A phenylalanine in a loop just past the end of a helix marked the site studied on the bacterial phosphocarrier protein HPr. Its neighbours were an arginine and a glutamine, with a proline and several acidic residues nearby.

Target sequence: MIETKIKIINKLGLHARASAKFVSTTSRFQSHIEVIKDSQTVNGKSIMGVMMLAANKGCELTLRIEGPDEVEMEKAVVDLINNCFGEPE

Starting antibody Fv: VH: EVQLVQSGAEVKKPGESLKISCKGSGYDFEYYSIGWVRQMPGKGLEWMGIIYIFMDYTIYSPSFQGQVTISADKSITTAYLQWSSLKASDTAMYYCARLPLFYNPDSLHWGQGTLVTVSS VL: DIVMTQTPLSSPVTLGQPASISCRSSQSVKSFSGTTYLYWLQQRPGQPPRLLIYEASKRVSGVPDRFSGSGAGTDFTLKISRVEAEDVGVYYCMQLMRFPFTFGGGTKVEIK

Backbone model:
């Protein structure tokens, strides 16, 4: 199991398009992922769950990842977030 | 419909190289990972390794690390299993399989198998 | 590595009678989220493997309801309530919880 903390850095945060890219990335892996914001825990493969976090720029998330490809999933998700979900800002 | 079509049976001699193929169709090839499974004559199944096609990244089971190369060509939706120097102990049936994902855990699909015979 | 131990190795069964196959994993195959990465495969003679059961107990669409899976944690069972001639083959449990993925040794079901 991997547990990692990461900050949202894109201007609009986890809005609908960013959340869709997040889930489309996580859904390519066999591992389970939970996204934790403050005391809320959601399934990181659920678009509704991820959007319900309402994570804005500057939010710190905890990613809890477990499964056969957990290292690869963490890498892909961290890269996605650090590249602003493919948004220019 | 999801299909995995493997290359035909091979008869080889020890020391020869070999590359067998697994062509996927009926789905977004890049979206899923492909694994290779060996079945020696009269024996059970064993995972050899998995390729994550979208990130061009391969994970090998420890006993197969350095023994084979797993690769893919996205442009022709084909995964490969390759030996640089075959041994008689490589005689087996080889299957490719499209692994399930979290949201479709029942979606495990198999190729028809490729029989590889290595003999003097 | 997670070792999967299957018993029996061979299960000769009278047509129409039940069969029961045991699979034990050396470690839990259940994630913290509660997903059980335990699968049952059927391999008919001369054919590739076929998925029957996923998440220990869920049948794949098109698999007859005479097949049922049960168990949790490390102990799992596949049952065939009434064996038919088409059920002849080798059955494998498989875990996809931790790489390297592993199979049980197989159980040959045959009509006696």
């Amino acid at each position: 199991m991997i547990e990692t903390k990461i900050k949202i850095i894109n201007k609009l945060g986890l809005h609908a398009r960013a959340s869709a890219k997040f889930v489309s990335t996580t859904s390519r892996f066999q591992s389970h992922i939970e996204v934790i914001k403050d005391s809320q825990t959601v399934n990181g493969k659920s678009i509704m769950g991820v959007m319900m976090l309402a994570a804005n720029k500057g939010c710190e998330l905890t990613l809890r990842i477990e499964g056969p490809d957990e290292v690869e999933m963490e890498k892909a998700v961290v890269d996605l977030i650090n590249n602003c979900f493919g948004e220019p800002e | 419909e999801v299909q995995l079509v493997q290359s035909g049976a091979e008869v080889k001699k020890p020391g020869e190289s070999l590359k067998i193929s697994c062509k996927g169709s009926g789905y977004d090839f890049e979206y899923y990972s492909i694994g290779w499974v060996r079945q020696m004559p009269g024996k059970g199944l064993e995972w050899m390794g998995i390729i994550y096609i979208f990130m061009d990244y391969t994970i090998y089971s420890p006993s197969f690390q350095g023994q084979v190369t797993i690769s893919a060509d996205k442009s022709i939706t084909t995964a490969y299993l390759q030996w640089s120097s075959l041994k008689a102990s490589d005689t087996a049936m080889y299957y490719c399989a499209r692994l399930p994902l979290f949201y479709n855990p029942d979606s495990l699909h198999w190729g028809q198998g490729t029989l590889v015979t290595v003999s003097s | 590595d997670i070792v999967m131990t299957q018993t029996p190795l061979s299960s000769p069964v009278t047509l129409g009678q039940p069969a029961s196959i045991s699979c034990r994993s050396s470690q839990s195959v259940k994630s913290f989220s509660g997903t059980t990465y335990l699968y049952w495969l059927q391999q008919r003679p001369g054919q590739p493997p076929r998925l029957l059961i996923y998440e220990a107990s869920k049948r794949v669409s098109g698999v007859p309801d005479r097949f049922s899976g049960s168990g949790a944690g490390t102990d799992f069972t596949l049952k065939i309530s009434r064996v038919e001639a088409e059920d002849v083959g080798v059955y494998y449990c498989m875990q996809l919880m931790r790489f390297p993925f592993t199979f049980g040794g197989g159980t040959k079901v045959e009509i006696k």

All structures and outcomes reflected a computational view of the interface, not laboratory measurements. Numbering ran sequentially along each chain, with H: and L: marking the binder's heavy and light chains and target residues left unprefixed. Each candidate was compared with its parent, the best design up to that point.

## Candidate 1

H:Y31W + H:I59L replaced a CDR-H1 tyrosine that lay against R28 and a CDR-H2 isoleucine that grazed E72. In silico, affinity declined sharply, and the parent was kept. No reliable pose emerged. The larger indole may have fitted poorly beside R28, but either replacement could have been responsible.

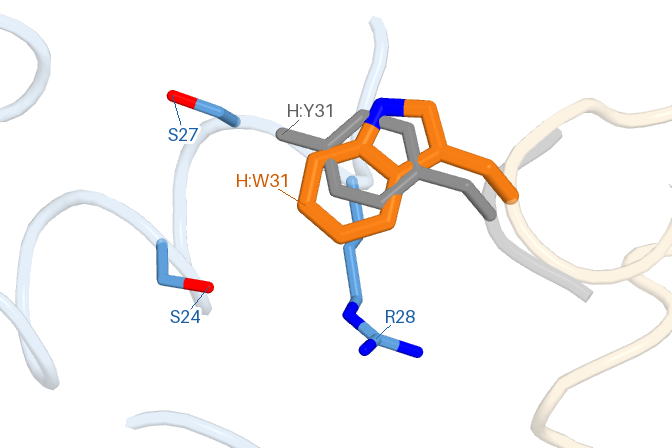
H:Y31W is shown with target S24, S27 and R28, with the old side chain gray, the new one orange and target residues blue. Dashes in these pictures mark polar contacts in a single prediction; the description keeps to bonds found in a majority of the models.

## Candidate 2

H:F54A + L:F99Y changed a CDR-H2 ring resting on R28 and F29 and a CDR-L3 ring just reaching P68. The predicted effect on binding was strongly unfavorable, and the pair was dropped. The complex could not be modelled with confidence. Alanine plausibly left a gap where a ring could meet both an arginine and another aromatic, although its effect was not isolated.

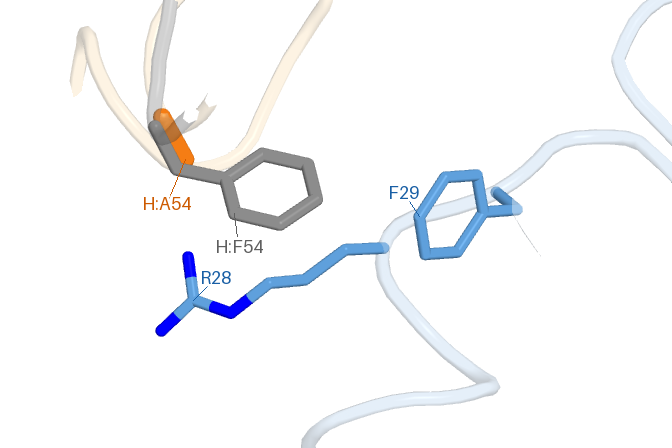
H:F54A is shown with target R28 and F29.

## Candidate 3

H:F54V + L:F32K altered the same heavy-chain ring and a CDR-L1 phenylalanine that contacted M1 and E66, its backbone hydrogen-bonding to E66. The pair likely disfavored complex formation by a wide margin and was not retained. Without a dependable pose, the cause remained uncertain. Valine may have been too short to cover R28 and F29, and any attraction between lysine and E66 seemed insufficient to compensate.

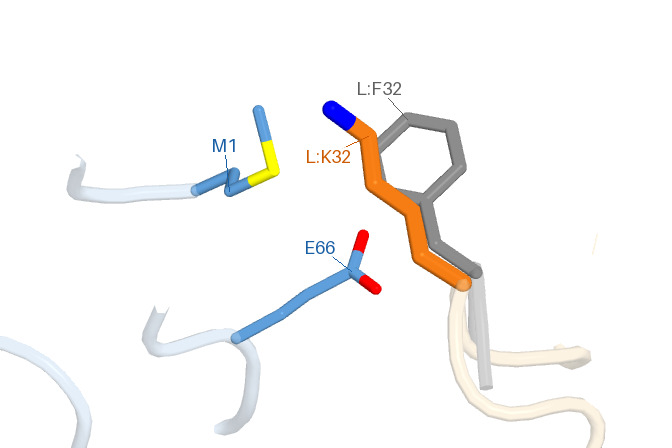
L:F32K, laid onto the parent's pose, is shown with target M1 and E66.

## Candidate 4

L:S31K + L:L96F enlarged residues that only brushed E66 and P68, respectively. Computed affinity declined relative to the parent, which stayed in place. The binder's placement was uncertain, so crowding at these peripheral positions was only a possible explanation.

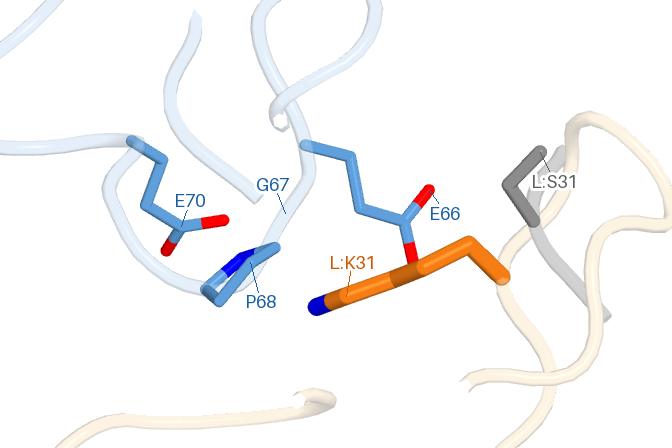
L:S31K is shown with target E66, G67, P68 and E70.

## Candidate 5

H:Y52W + H:F102Y replaced a CDR-H2 tyrosine that touched and hydrogen-bonded to D69 and a CDR-H3 phenylalanine lying against target H32 and K45. The predicted effect on binding was favorable, and this candidate became the parent.

H:W52 gave up the hydrogen bond but spanned F29, D69 and E72. H:Y102 kept the earlier contacts, reached Q30 and formed a backbone-to-backbone hydrogen bond with F29, while H:Y31 gained contact with S27. Broader coverage around F29 probably helped, though neither replacement could be credited alone.

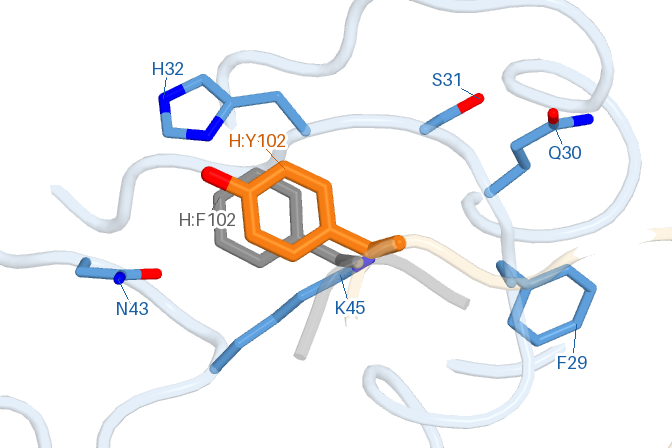
H:F102Y is shown with target F29, Q30, H32 and K45.

## Candidate 6

L:S31D + L:F32M changed the serine at the edge of E66 and the adjacent phenylalanine against M1 and E66. Together they likely favored complex formation, and both were carried forward.

L:D31 and L:M97 now rested against E66, and L:M32 contacted R64 and E66 while preserving the backbone hydrogen bond. H:Y31 lost S27, and H:Y102 lost target H32. Flexible methionine may have let the loop settle closer, but the contacts did not fully explain the gain, since aspartate brought a like charge next to E66.

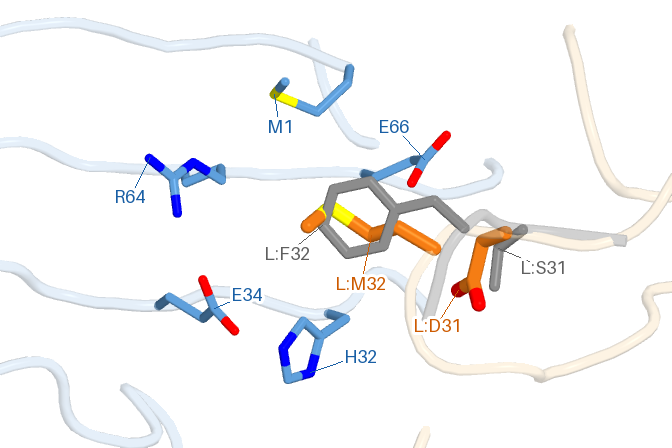
L:S31D + L:F32M is shown with target M1, R64 and E66.

## Candidate 7

L:M97F + L:F101Y replaced CDR-L3 residues that contacted E66 and P68, respectively. In silico, affinity was on par with the parent, which was kept.

L:Y101 stayed against P68 and hydrogen-bonded to its backbone, whereas L:F97 left E66 and only skimmed G67 and P68. H:Y31 regained S27, H:Y102 regained target H32, and L:D31 hydrogen-bonded to that histidine, but L:M32 lost R64. Gains and losses may have cancelled.

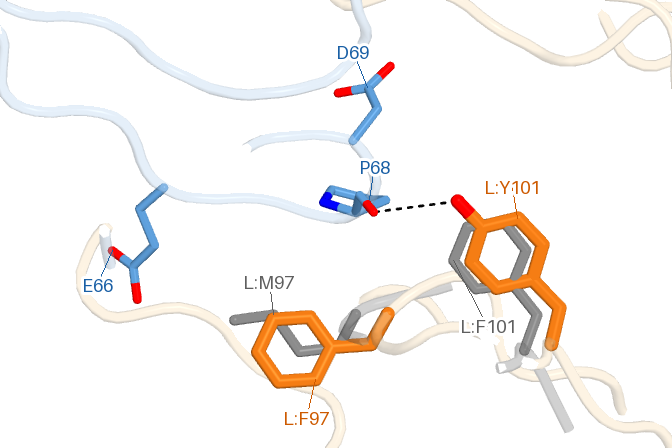
L:M97F + L:F101Y is shown with target E66, P68 and D69.

## Candidate 8

H:F54L + H:Y57W changed the ring against R28 and F29 and a CDR-H2 tyrosine lying along helix residues E72 and K75. The computed effect on binding was strongly unfavorable, and the parent stood. No trustworthy pose was obtained. Leucine joined alanine and valine in suggesting a need for an aromatic ring at H:54, although each came with another replacement, here a bulky tryptophan.

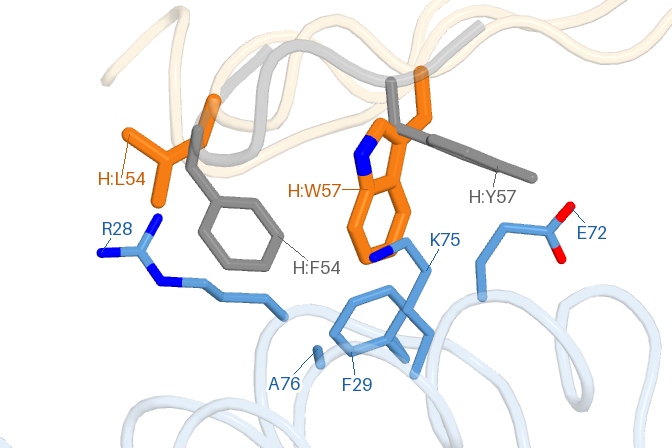
H:F54L + H:Y57W is shown with target R28, F29, E72, K75 and A76.

## Candidate 9

H:I59R + L:L96V replaced an isoleucine now resting on E72 and a leucine in marginal contact with Q30 and P68. The pair likely disfavored complex formation severely and was discarded. Arginine could in principle pair with E72, but no credible pose supported this. Its long, charged side chain may have been hard to accommodate in place of compact isoleucine.

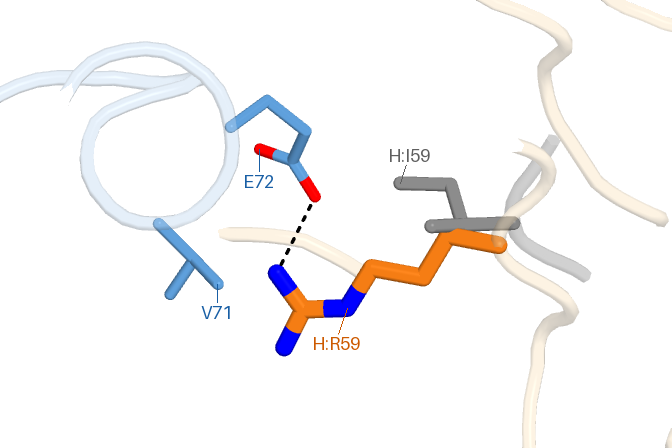
H:I59R is shown with target V71 and E72.

## Candidate 10

L:F101Y alone added a hydroxyl to the ring against P68. Modelled affinity improved, and the candidate became the parent.

The tyrosine kept the proline contact and hydrogen-bonded to its backbone. L:L96 also settled against P68 and H:Y102 against target H32, while L:M32 lost R64. The hydroxyl probably supplied a polar anchor without sacrificing ring contact, which suggested that L:M97F had offset this benefit in candidate 7.

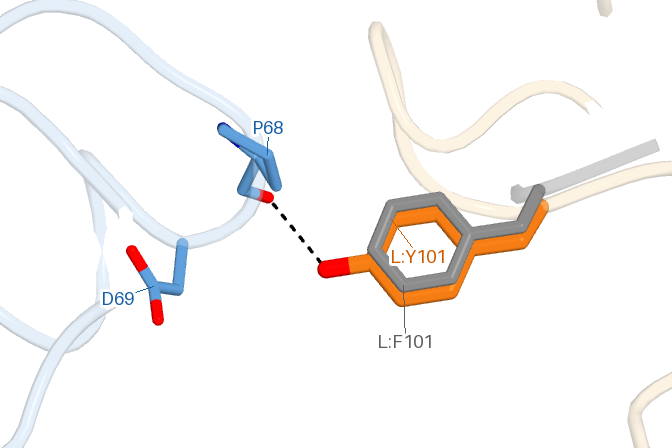
L:F101Y is shown with target P68 and D69.

## Candidate 11

H:M55Y + H:P100Q replaced a CDR-H2 methionine nestled among F29, K75 and A76 and a CDR-H3 proline that grazed Q30. The prediction for binding was strongly unfavorable, and neither was kept. The pose was unresolved. A rigid ring may not have fitted the methionine's space, or losing proline may have loosened CDR-H3.

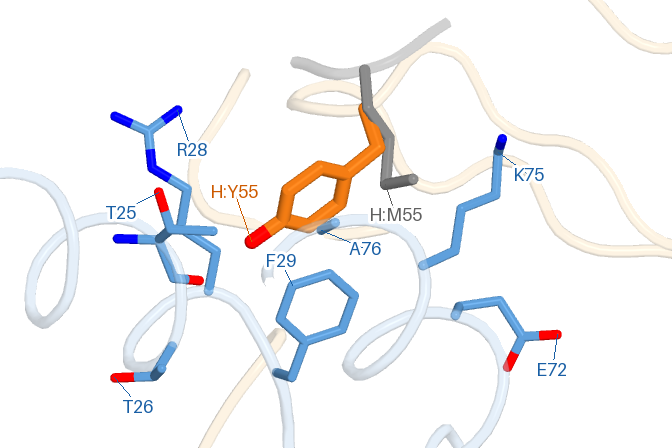
H:M55Y, laid onto the parent's pose, is shown with target F29, K75, A76 and their neighbours.

## Candidate 12

H:Y102E + L:L96V changed the tyrosine that contacted Q30, H32 and K45 and bonded to the F29 backbone, along with the leucine against P68. The pair likely favored complex formation and was carried forward.

H:E102 preserved those contacts, adding a hydrogen bond to target H32 and a salt bridge with K45. L:V96 scarcely reached P68, H:Y103 lost its contact and hydrogen bond with K45, and L:M32 no longer lay against E66. The carboxylate's match to the histidine and lysine apparently outweighed these losses. Tolerance of valine here also pointed to H:I59R as the likelier liability in candidate 9.

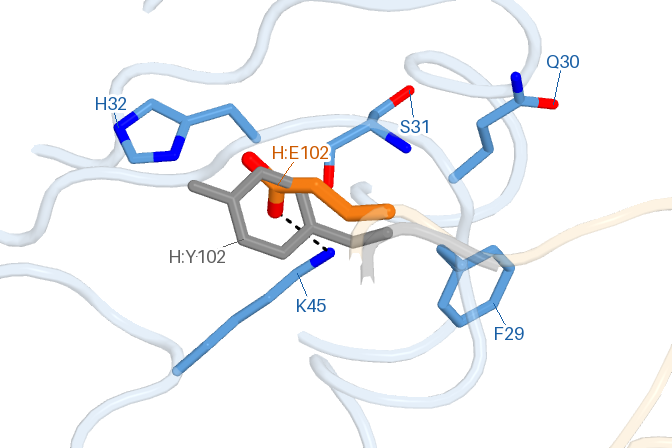
H:Y102E is shown with target F29, Q30, S31, H32 and K45.

## Candidate 13

H:E102Y alone returned tyrosine to the position where glutamate engaged F29, Q30, H32 and K45. In silico, affinity fell steeply, and the parent was retained.

Tyrosine kept the backbone bond and the surface contacts but lacked the histidine hydrogen bond and the salt bridge, and H:F54 lost contact with T25. This single replacement isolated the value of glutamate, which probably lay in its polar interactions.

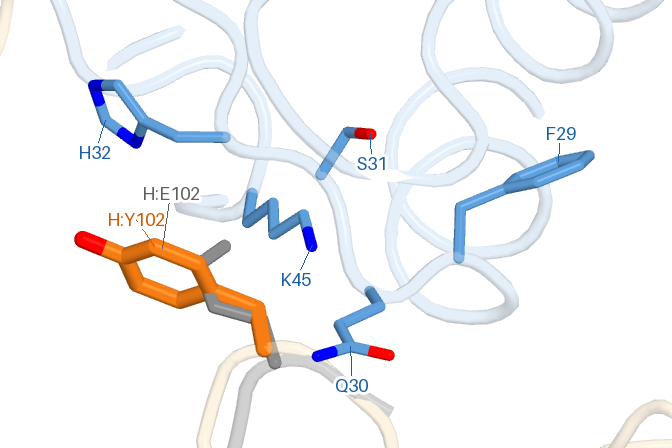
H:E102Y is shown with target F29, Q30, S31, H32 and K45.

## Candidate 14

H:E102Y + L:S33H combined the same glutamate replacement with a change to a CDR-L1 serine on the fringe of E66. The predicted effect on binding was unfavorable, and the parent was unchanged.

H:Y102 again lacked the carboxylate's interactions. However, L:H33 contacted target H32 and E66 and hydrogen-bonded to the latter, L:D31 bonded to target H32, and H:Y103 and L:M32 recovered contact with K45 and E66, respectively. The milder decline than in candidate 13 suggested partial compensation by the new histidine.

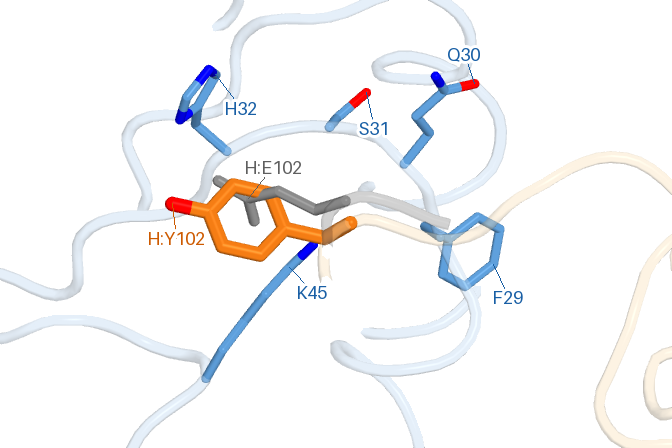
H:E102Y is shown beside target F29, Q30, S31, H32 and K45.

## Candidate 15

H:E102T + L:M97S replaced the glutamate paired with K45 and a methionine that by then only brushed P68. The pair likely disfavored complex formation strongly and was not adopted.

H:T102 hydrogen-bonded to K45 and the backbones of F29 and Q30, while L:S97 skimmed G67 and P68. L:M32 regained contact with E66, but a salt bridge from H:E30 to R28 and the L:Y101 hydrogen bond disappeared. A short, neutral side chain probably could not stand in for the carboxylate, although L:M97S may have contributed.

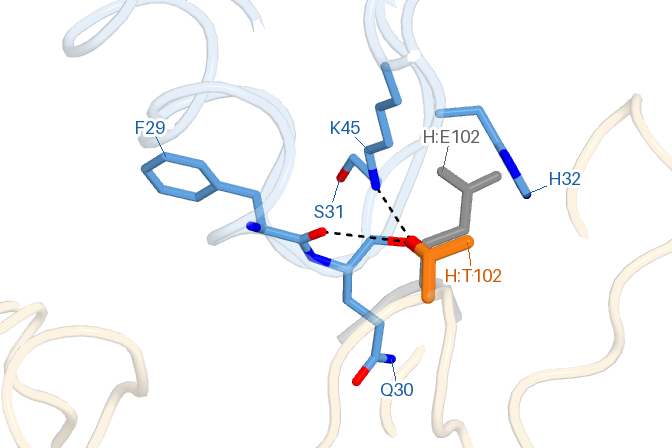
H:E102T is shown with target F29, Q30, S31, H32 and K45.

## Overall result

Candidate 12 was the best design, with predicted binding far better than that of the start. It differed from the start by H:Y52W + H:F102E + L:S31D + L:F32M + L:L96V + L:F101Y.

Final sequence: VH: EVQLVQSGAEVKKPGESLKISCKGSGYDFEYYSIGWVRQMPGKGLEWMGIIWIFMDYTIYSPSFQGQVTISADKSITTAYLQWSSLKASDTAMYYCARLPLEYNPDSLHWGQGTLVTVSS VL: DIVMTQTPLSSPVTLGQPASISCRSSQSVKDMSGTTYLYWLQQRPGQPPRLLIYEASKRVSGVPDRFSGSGAGTDFTLKISRVEAEDVGVYYCMQVMRFPYTFGGGTKVEIK

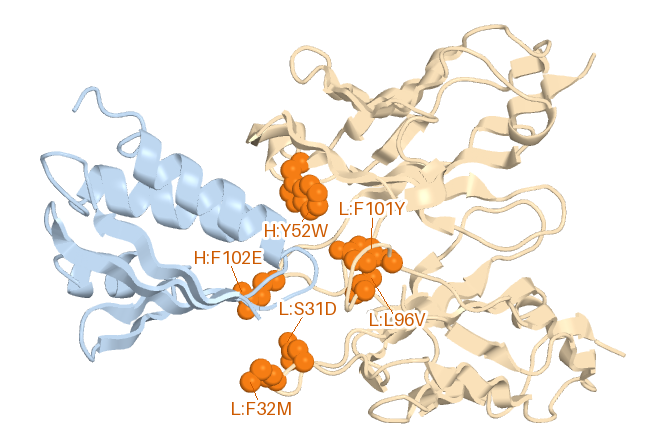
The final complex is shown with the target pale blue, the binder pale orange and side chains that differ from the start as orange spheres.

The predictions favored a hydrophobic, largely aromatic cover over R28 and F29, formed by H:Y31, H:W52, H:F54, H:M55 and H:L101, with H:Y57 and H:I59 extending it to E72. Polar anchors surrounded this patch. The best supported, each isolated by a single replacement, were glutamate at H:102, facing target H32 and K45, and tyrosine at L:101, bonded to the P68 backbone. H:E30 paired with R28, L:Y39 hydrogen-bonded to Q30, and the L:M32 backbone bonded to E66.

The predictions disfavored tyrosine or threonine in place of glutamate at H:102. On the weaker evidence of paired replacements, they also argued against aliphatic residues at H:54, larger rings at H:31 and H:57, tyrosine at H:55, and positive charges at H:59, L:31 or L:32, despite the acidic target residues nearby.